# Shaping a minibinder for a phage head-tail connector protein

Our target is the phage gp6-like head-tail connector protein from Burkholderiales.

Here is its sequence: MPTIKITDATAEPFALAEAKTHLRVTLVDPQNDAHIEGLITVARQAAEDRMQRTLLSTTWQLSLQAFPRGAVTLLKPRIQSVENIHYLDVEGVQQTLPANAYVLDTASEAGQLAPTPGSAWPATRPQPGAVRITYVAGYASADEIPKPIVQWIKLALTDLYVSRSRSSERPALPQDFADGLLATYEVQVL

And here is our starting minibinder: MDSFDDLLDAAEEDPEVERAVLRAFRAYARRRPSARRALRRYARSPPGERVAFLAIDGWPFLDRGEGRRLLRREYRALERRRR

Here is the predicted structure of the unmutated complex.
Amino acid sequence: MPTIKITDATAEPFALAEAKTHLRVTLVDPQNDAHIEGLITVARQAAEDRMQRTLLSTTWQLSLQAFPRGAVTLLKPRIQSVENIHYLDVEGVQQTLPANAYVLDTASEAGQLAPTPGSAWPATRPQPGAVRITYVAGYASADEIPKPIVQWIKLALTDLYVSRSRSSERPALPQDFADGLLATYEVQVL
Amino acid sequence: MDSFDDLLDAAEEDPEVERAVLRAFRAYARRRPSARRALRRYARSPPGERVAFLAIDGWPFLDRGEGRRLLRREYRALERRRR
Repeated sequence: MPTIKITDATAEPFALAEAKTHLRVTLVDPQNDAHIEGLITVARQAAEDRMQRTLLSTTWQLSLQAFPRGAVTLLKPRIQSVENIHYLDVEGVQQTLPANAYVLDTASEAGQLAPTPGSAWPATRPQPGAVRITYVAGYASADEIPKPIVQWIKLALTDLYVSRSRSSERPALPQDFADGLLATYEVQVL
Repeated sequence: MDSFDDLLDAAEEDPEVERAVLRAFRAYARRRPSARRALRRYARSPPGERVAFLAIDGWPFLDRGEGRRLLRREYRALERRRR
């Protein structure tokens, strides 16, 4: 059951200037600045992939063969809203389910989507993609992202930035330095 | 504090909160191999980076169900001890 990304976030956890302060980069160079901006995106996406969560407003689409009997669980929380639900009716005609026909439960951070009480999901033609749910996930702003998550992204950014030379025609830093952001230290857990 | 998000922010600034989160994580991981692997990554992380790794690797275990109940229990116990 694929959940695919329709539109990635247009904001990032921190601005270029904050990233450069973290990296201790003072040089003003448009190509290097653009490179760092790209690495911020990569670092954010790496955090999202490891957590299986969305950190900043991203549009996803869940495709189903049919509505389930009960609630639909939307993946990649934190769920903000449902934009639309499209389905193929039994005649194969695409329909849009009105917003008042369903309820999104956001009390837990996982999104549970159900028909309005007293209603049921409509009948559909059973086939791949017969139901398509388009929804937005992520924290509402970068300020709402827990600080330790933002810190992880900055640490990942540092690793990516240092390892940049390994993927270019210039001499590269050792691979173990790129891994060093997550390096194992022997620490007793009390 | 009502959520793992709130506790992560507090844990960054307060080692006793970090230890409460860790106690919940240890209790959750007692019989769960995948959670135990994540706990090992946390334990191997540099001290200044541990809460960041907990946020990324601990999240799937502590944001719902039994993990969430354990987290609330440990935090309430901490609050009682501080009084």

Every structure and binding change I describe is a computational prediction, not an observation.

## Helices 1 and 4 and their surroundings

We begin in the binder's helix 5. With A77E, predicted binding holds about steady. Neither alanine nor glutamate makes lasting contact with the target, although the pose shifts and binder W59 picks up target P77. The starting design remains the current lead.

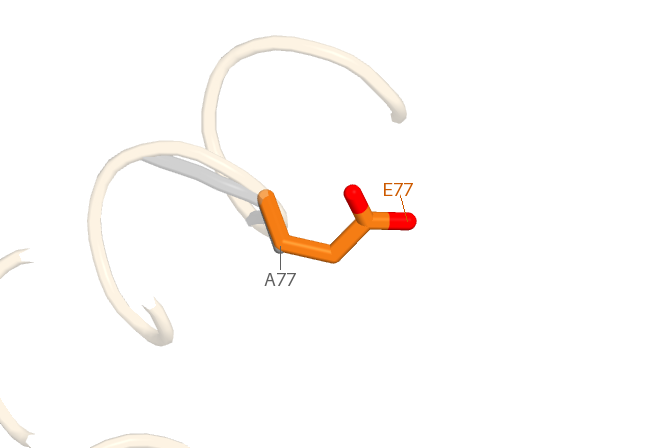
Here is A77E, old side chain gray and new one orange; target residues, blue in the close-ups, are too distant to appear. Each close-up shows one of several predicted models, with close polar atoms joined by dashes; the text follows the consensus of the predictions, so the two can differ.

Within the binder, the E12F/W59Y change sharply decreases predicted affinity. In the lead, E12 on helix 1 just grazes target P148, while W59 on helix 4 rests against target M51, R53 and E109. The variant has no reliable placement, so we cannot tell which replacement is responsible, and we keep neither.

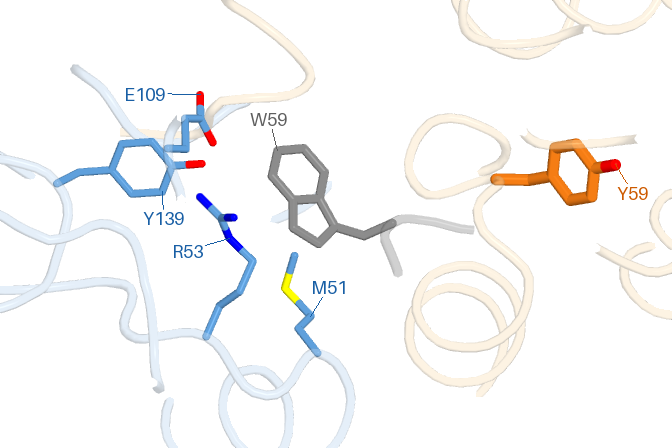
This is W59Y with target M51, R53, E109 and Y139.

Next comes P46S, and the prediction is a binder far looser than the current lead. This loop proline has no stable target contact, yet serine leaves the complex poorly defined. Contacts don't explain it; perhaps proline's rigidity helps position helix 4, just downstream.

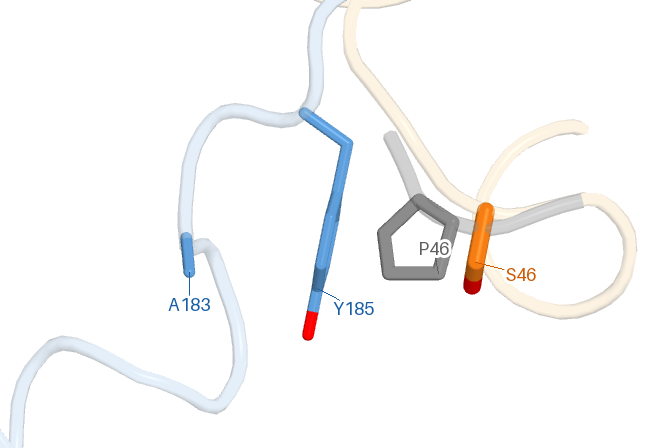
P46S appears with target A183 and Y185.

The D5Y/R44I variant's modelled grip is much looser than before. Binder D5, on helix 1, hydrogen-bonds to target Y139 and lies against it and P146, whereas R44, on helix 3, has no regular partner. No convincing pose emerges. I suspect the bulky tyrosine disrupts that polar contact, but the replacements aren't separated.

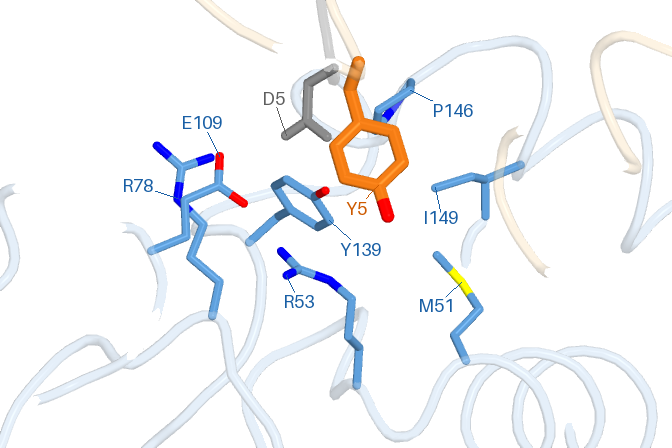
We see D5Y among target residues including R78, E109, Y139 and P146.

Following L22I/R50H, this binder is expected to bind less tightly. These are the binder's own L22 and R50, on helices 2 and 4, and neither position engages the target before or after. The pose is different, for reasons the contacts don't reveal.

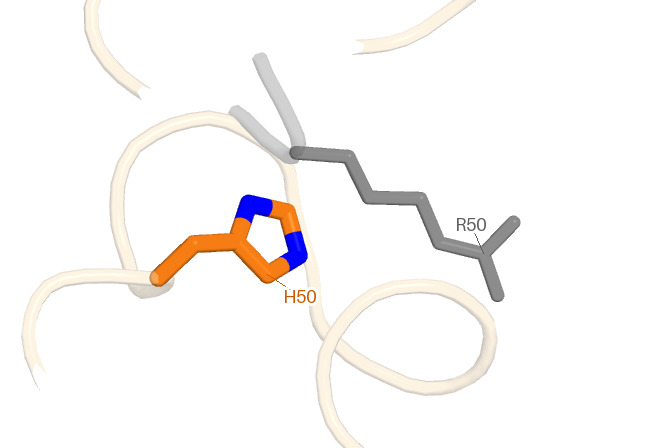
This is binder R50H, with no target residue near enough to draw.

The P46S/A52V variant's computed engagement fades badly, leaving no dependable pose. Binder A52, on helix 4, sits against target Q151 and W152, where a branched valine might be crowded. But the loop replacement P46S is very damaging alone, so we learn little about valine. We still hold the starting design.

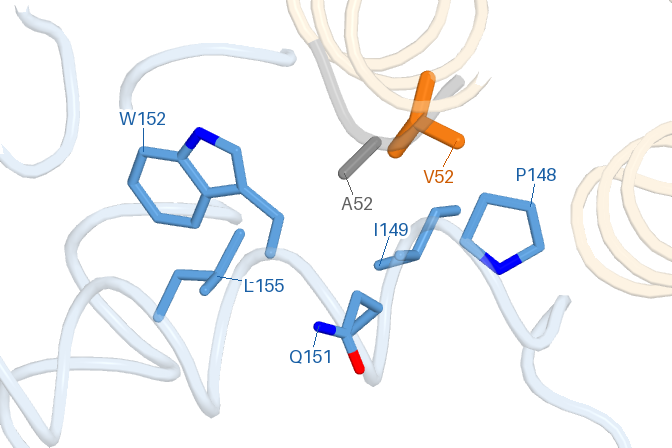
A52V is shown with target P148, I149, Q151, W152 and L155.

With E12V/W59Y/A77E, predicted binding improves greatly. Binder V12 now settles against target P148, which glutamate only brushed; a small hydrophobic side chain plausibly suits that proline ring. Binder Y59 keeps tryptophan's contacts with target M51 and R53, trades E109 for I149, and adds a hydrogen bond to Y139. The pose shifts, bringing binder P60 onto target M51, while binder E77 still has no partner.

This becomes the current lead, though no single replacement can claim the credit. Notice that W59Y fares badly alongside E12F, which suggests that side-chain size at position 12 matters.

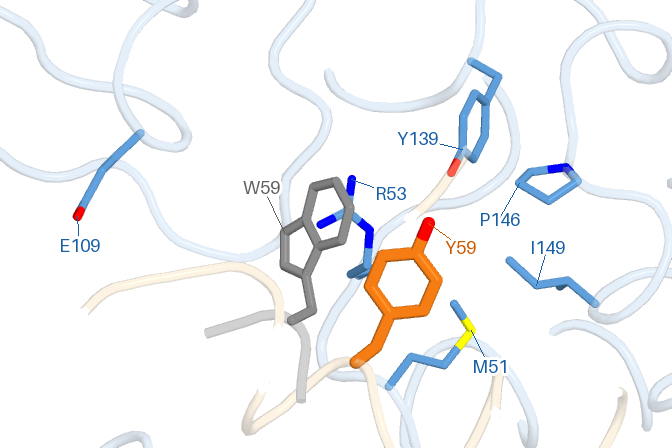
Here W59Y appears with target M51, R53, E109, Y139, P146 and I149.

## Along helix 4

Within the binder, the G58A change increases computed affinity, and we carry it forward. Neither residue makes steady contact with the target. Alanine favors a helix more than glycine does, so my inference is that it steadies helix 4, between the contact residues I56 and Y59.

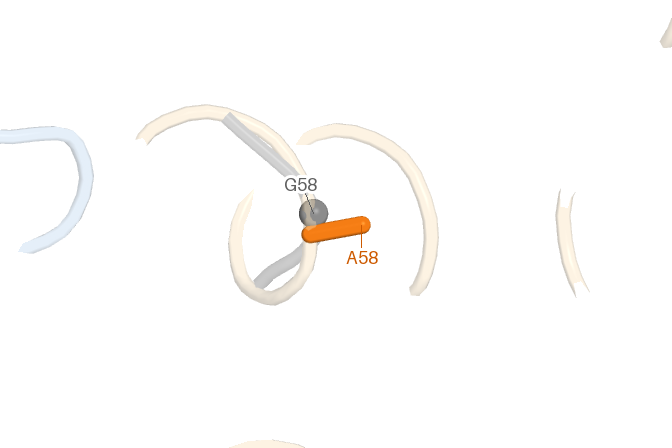
This is G58A, with no target residue within drawing distance.

For A52M/I56S, the prediction is far looser binding than the current lead's. Binder I56 normally nestles among target R50, M51, I149 and W152, with binder A52 next door against target Q151 and W152. The variant finds no trustworthy pose. Serine may leave a hydrophobic hollow unfilled, methionine may overfill a tight spot, or both.

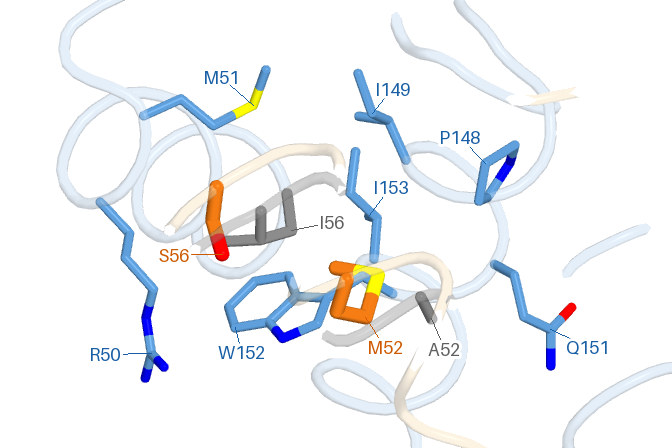
I56S and A52M appear with target residues including M51, I149, Q151 and W152.

The D9V/I56V/P60Y variant's predicted grip is much looser than before, and its placement is uncertain. In the lead, D9 on helix 1 touches target P146 and hydrogen-bonds to the backbone of K147, which valine's side chain cannot do. Binder I56 also loses a carbon from its hydrophobic contact, and P60, against target M51, becomes much bulkier. Any of these could contribute.

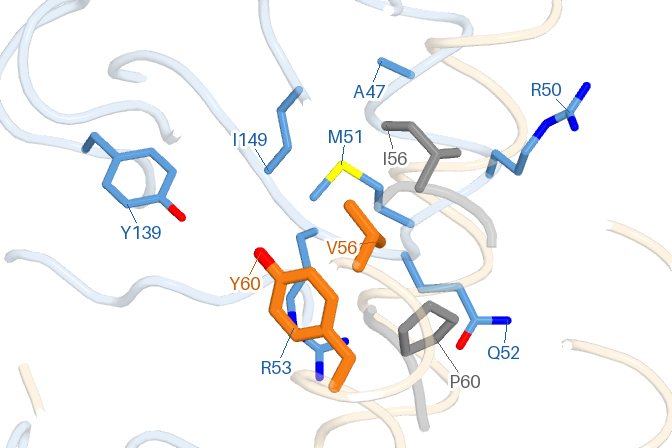
I56V and P60Y are drawn with target residues including R50, M51, Q52 and I149.

Following D5W/F53V/I56L, this binder is expected to bind far less tightly. Three contacts are altered together: binder D5 with target Y139, binder F53 with target W152, and binder I56 in its hollow. Leucine preserves hydrophobicity but changes shape. Without a credible pose, I can't apportion the loss.

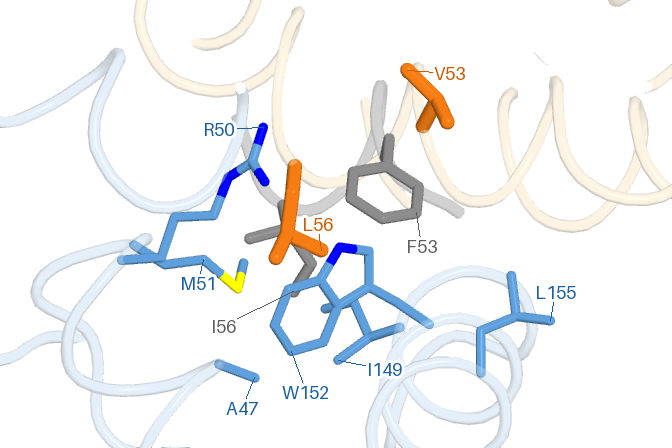
Here are I56L and F53V with target A47, R50, M51, I149, W152 and L155.

The I56D variant's modelled engagement fades dramatically, and here we do isolate one position. Isoleucine offers a nonpolar surface to target M51, I149 and W152. Aspartate probably pays heavily for burying its charge there, even with the target's positive R50 nearby, and no well-defined complex results.

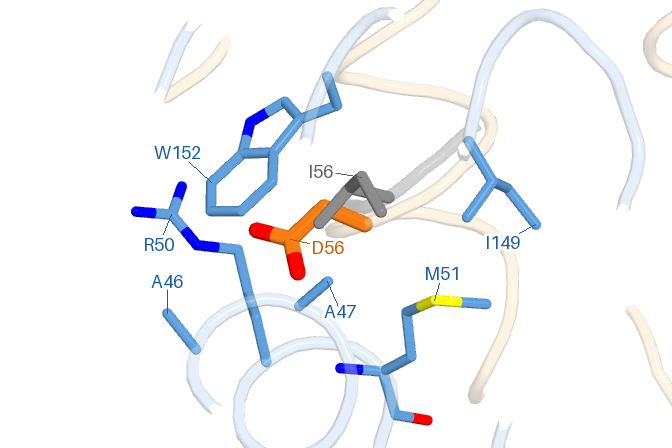
I56D is shown with target A46, A47, R50, M51, I149 and W152.

## Helix 3, the loops and the central patch

With D5Y/Y59Q/R64Y, predicted binding weakens greatly. Binder R64, in a loop, lies near target R53, so replacing it might ease repulsion. But binder D5 and Y59 both hydrogen-bond to target Y139, and Y59 also leans on target M51, R53 and I149. Disturbing that network may be why no clear pose remains. The G58A design is still our lead.

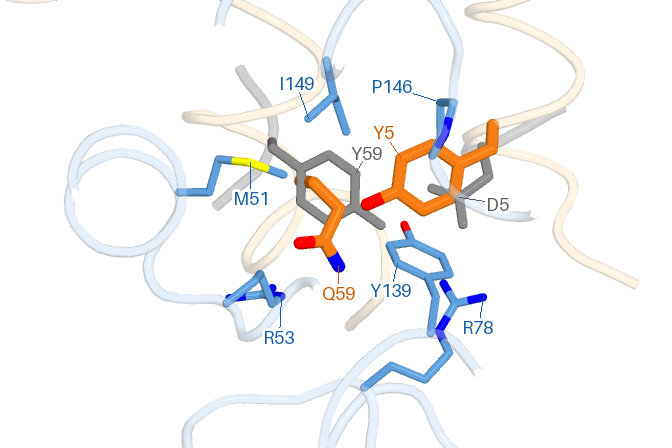
D5Y and Y59Q appear with target M51, R53, R78, Y139, P146 and I149.

Within the binder, the R44N/D57S change increases modelled affinity. On helix 3, R44 only skims target D179; on helix 4, D57 forms a salt bridge with target R50. Neither new residue holds a target contact. Meanwhile, target I149 gains binder A55 and loses Y59, and binder D9 slips off target P146.

The contacts don't readily explain the gain, but that salt bridge appears dispensable here. Both replacements join the current lead.

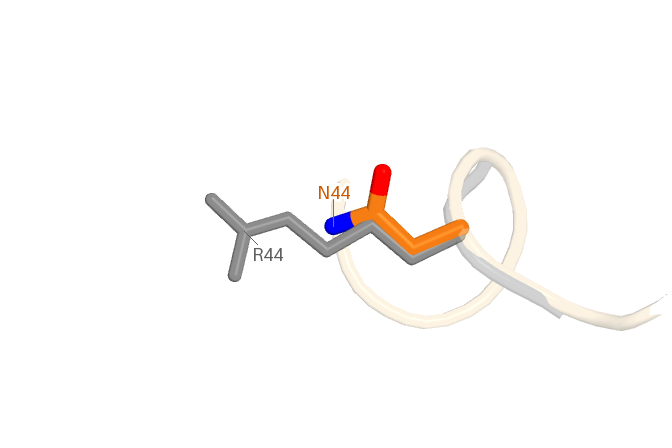
This is R44N, with no target residue close enough to show.

For D9A/A52F, the forecast is a binder far looser than the current lead, with no settled pose. Alanine cannot make binder D9's hydrogen bond to the target K147 backbone, and phenylalanine puts a large ring where a methyl group meets target Q151 and W152. Either could account for the loss.

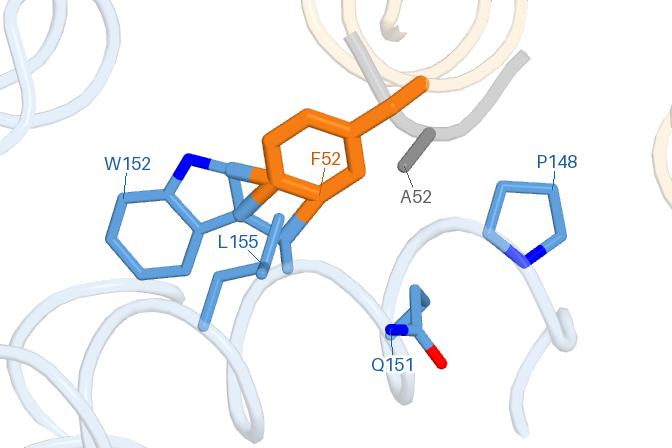
We see A52F with target P148, Q151, W152 and L155.

The R37V/I56M/R68E variant's computed grip is much looser than before. Binder M56 retains isoleucine's target partners, A47, R50, M51, I149 and W152, and V37 on helix 3 newly reaches target G180 and A183. On helix 5, however, R68's contact with target E109 disappears, and glutamate may be repelled there.

The pose also shifts: binder L8 leaves target P146 and binder A55 leaves target P148, although binder D9 and Y59 regain their earlier contacts. Touching the same residues evidently doesn't guarantee an equally good fit, and we keep none of these replacements.

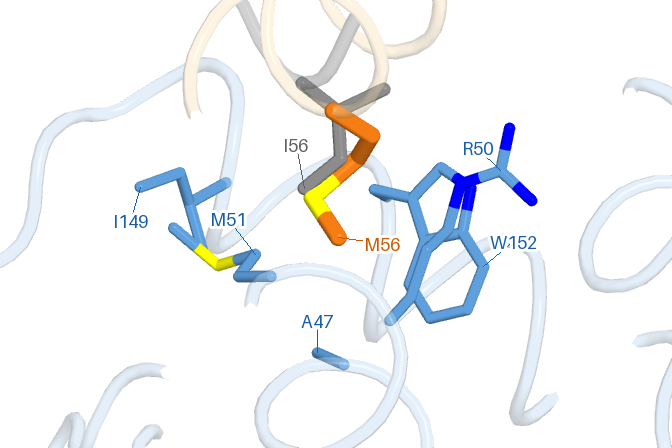
I56M is drawn with target A47, R50, M51, I149 and W152.

Following L8V/E49F/P60W, this binder is predicted to bind far less tightly. In the lead, L8 on helix 1 covers target P146, the loop residue E49 hydrogen-bonds to target Q151 and touches L155, and P60 meets target M51 and Q52. Shorter reach, a lost hydrogen bond and crowding are all plausible, but the variant cannot be placed reliably enough to choose.

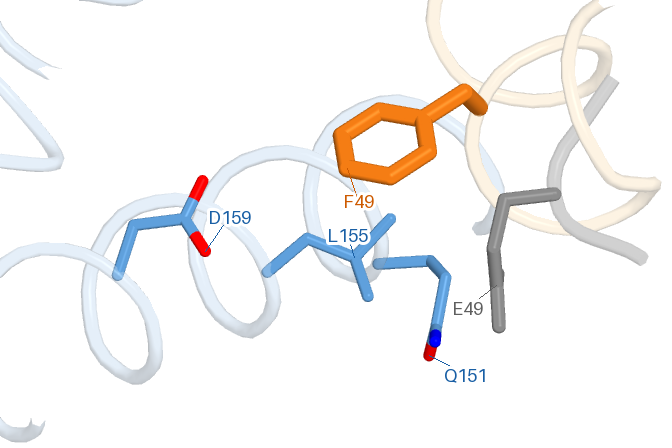
Here is E49F with target Q151, L155 and D159.

The R37V/F53N variant's predicted engagement remains about steady. Position 37 has no lasting target contact either way. Binder F53 rests against target W152, and asparagine hydrogen-bonds to that tryptophan instead, perhaps compensating for the lost ring. Target I149 exchanges binder A55 for Y59. The current lead stands.

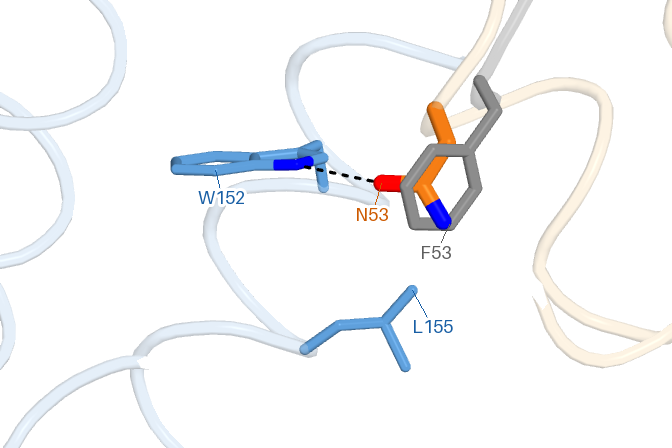
F53N appears with target W152 and L155.

## The whole interface

Our best design carries E12V/R44N/D57S/G58A/W59Y/A77E. It is predicted to bind far better than the starting design, with a confidently modelled interface.

Here is its sequence: MDSFDDLLDAAVEDPEVERAVLRAFRAYARRRPSARRALRRYANSPPGERVAFLAISAYPFLDRGEGRRLLRREYRELERRRR

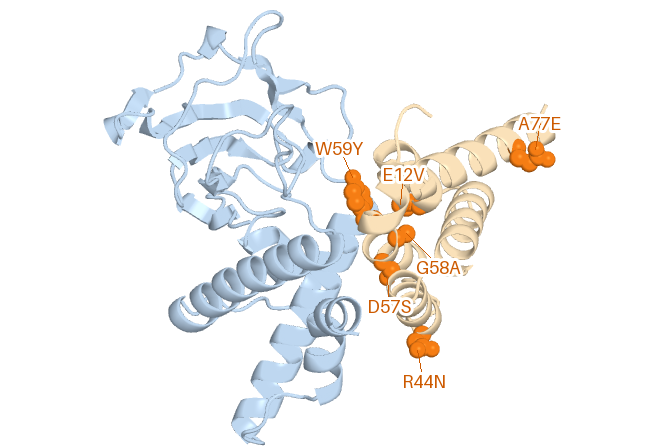
This is the whole final complex, target pale blue and binder pale orange, with side chains that differ from the start as orange spheres.

So what does this target want? The predictions favor a hydrophobic center on binder helix 4, with isoleucine at 56 against target A47, R50, M51, I149 and W152. Small alanines flank it, 52 against target Q151 and W152, and 55 against target P148 and I149. Tyrosine at 59 combines packing against target M51 and R53 with hydrogen bonds to R78 and Y139, and proline at 60 meets target M51 and Q52.

On helix 1, they favor aliphatic L8 and V12 over target P146 and P148, with aspartates as polar anchors: D5 to target R78 and Y139, and D9 to the target K147 backbone. At the edges, the best design pairs its E49 with target Q151, its D63 with target R53 and its R68 with target E109. Away from the contacts, binder P46 and A58 are favored, probably for holding the shape. Position 53 seems able to use either a ring or a hydrogen bond, and 57 needs no salt bridge.

The clearest things to avoid are aspartate at 56 and serine at 46. Every variant that otherwise replaces I56, enlarges A52, puts an aromatic residue at 5 or 60, or removes D9 also has much weaker predicted binding, but those replacements come in combinations, so treat each as a caution rather than a rule.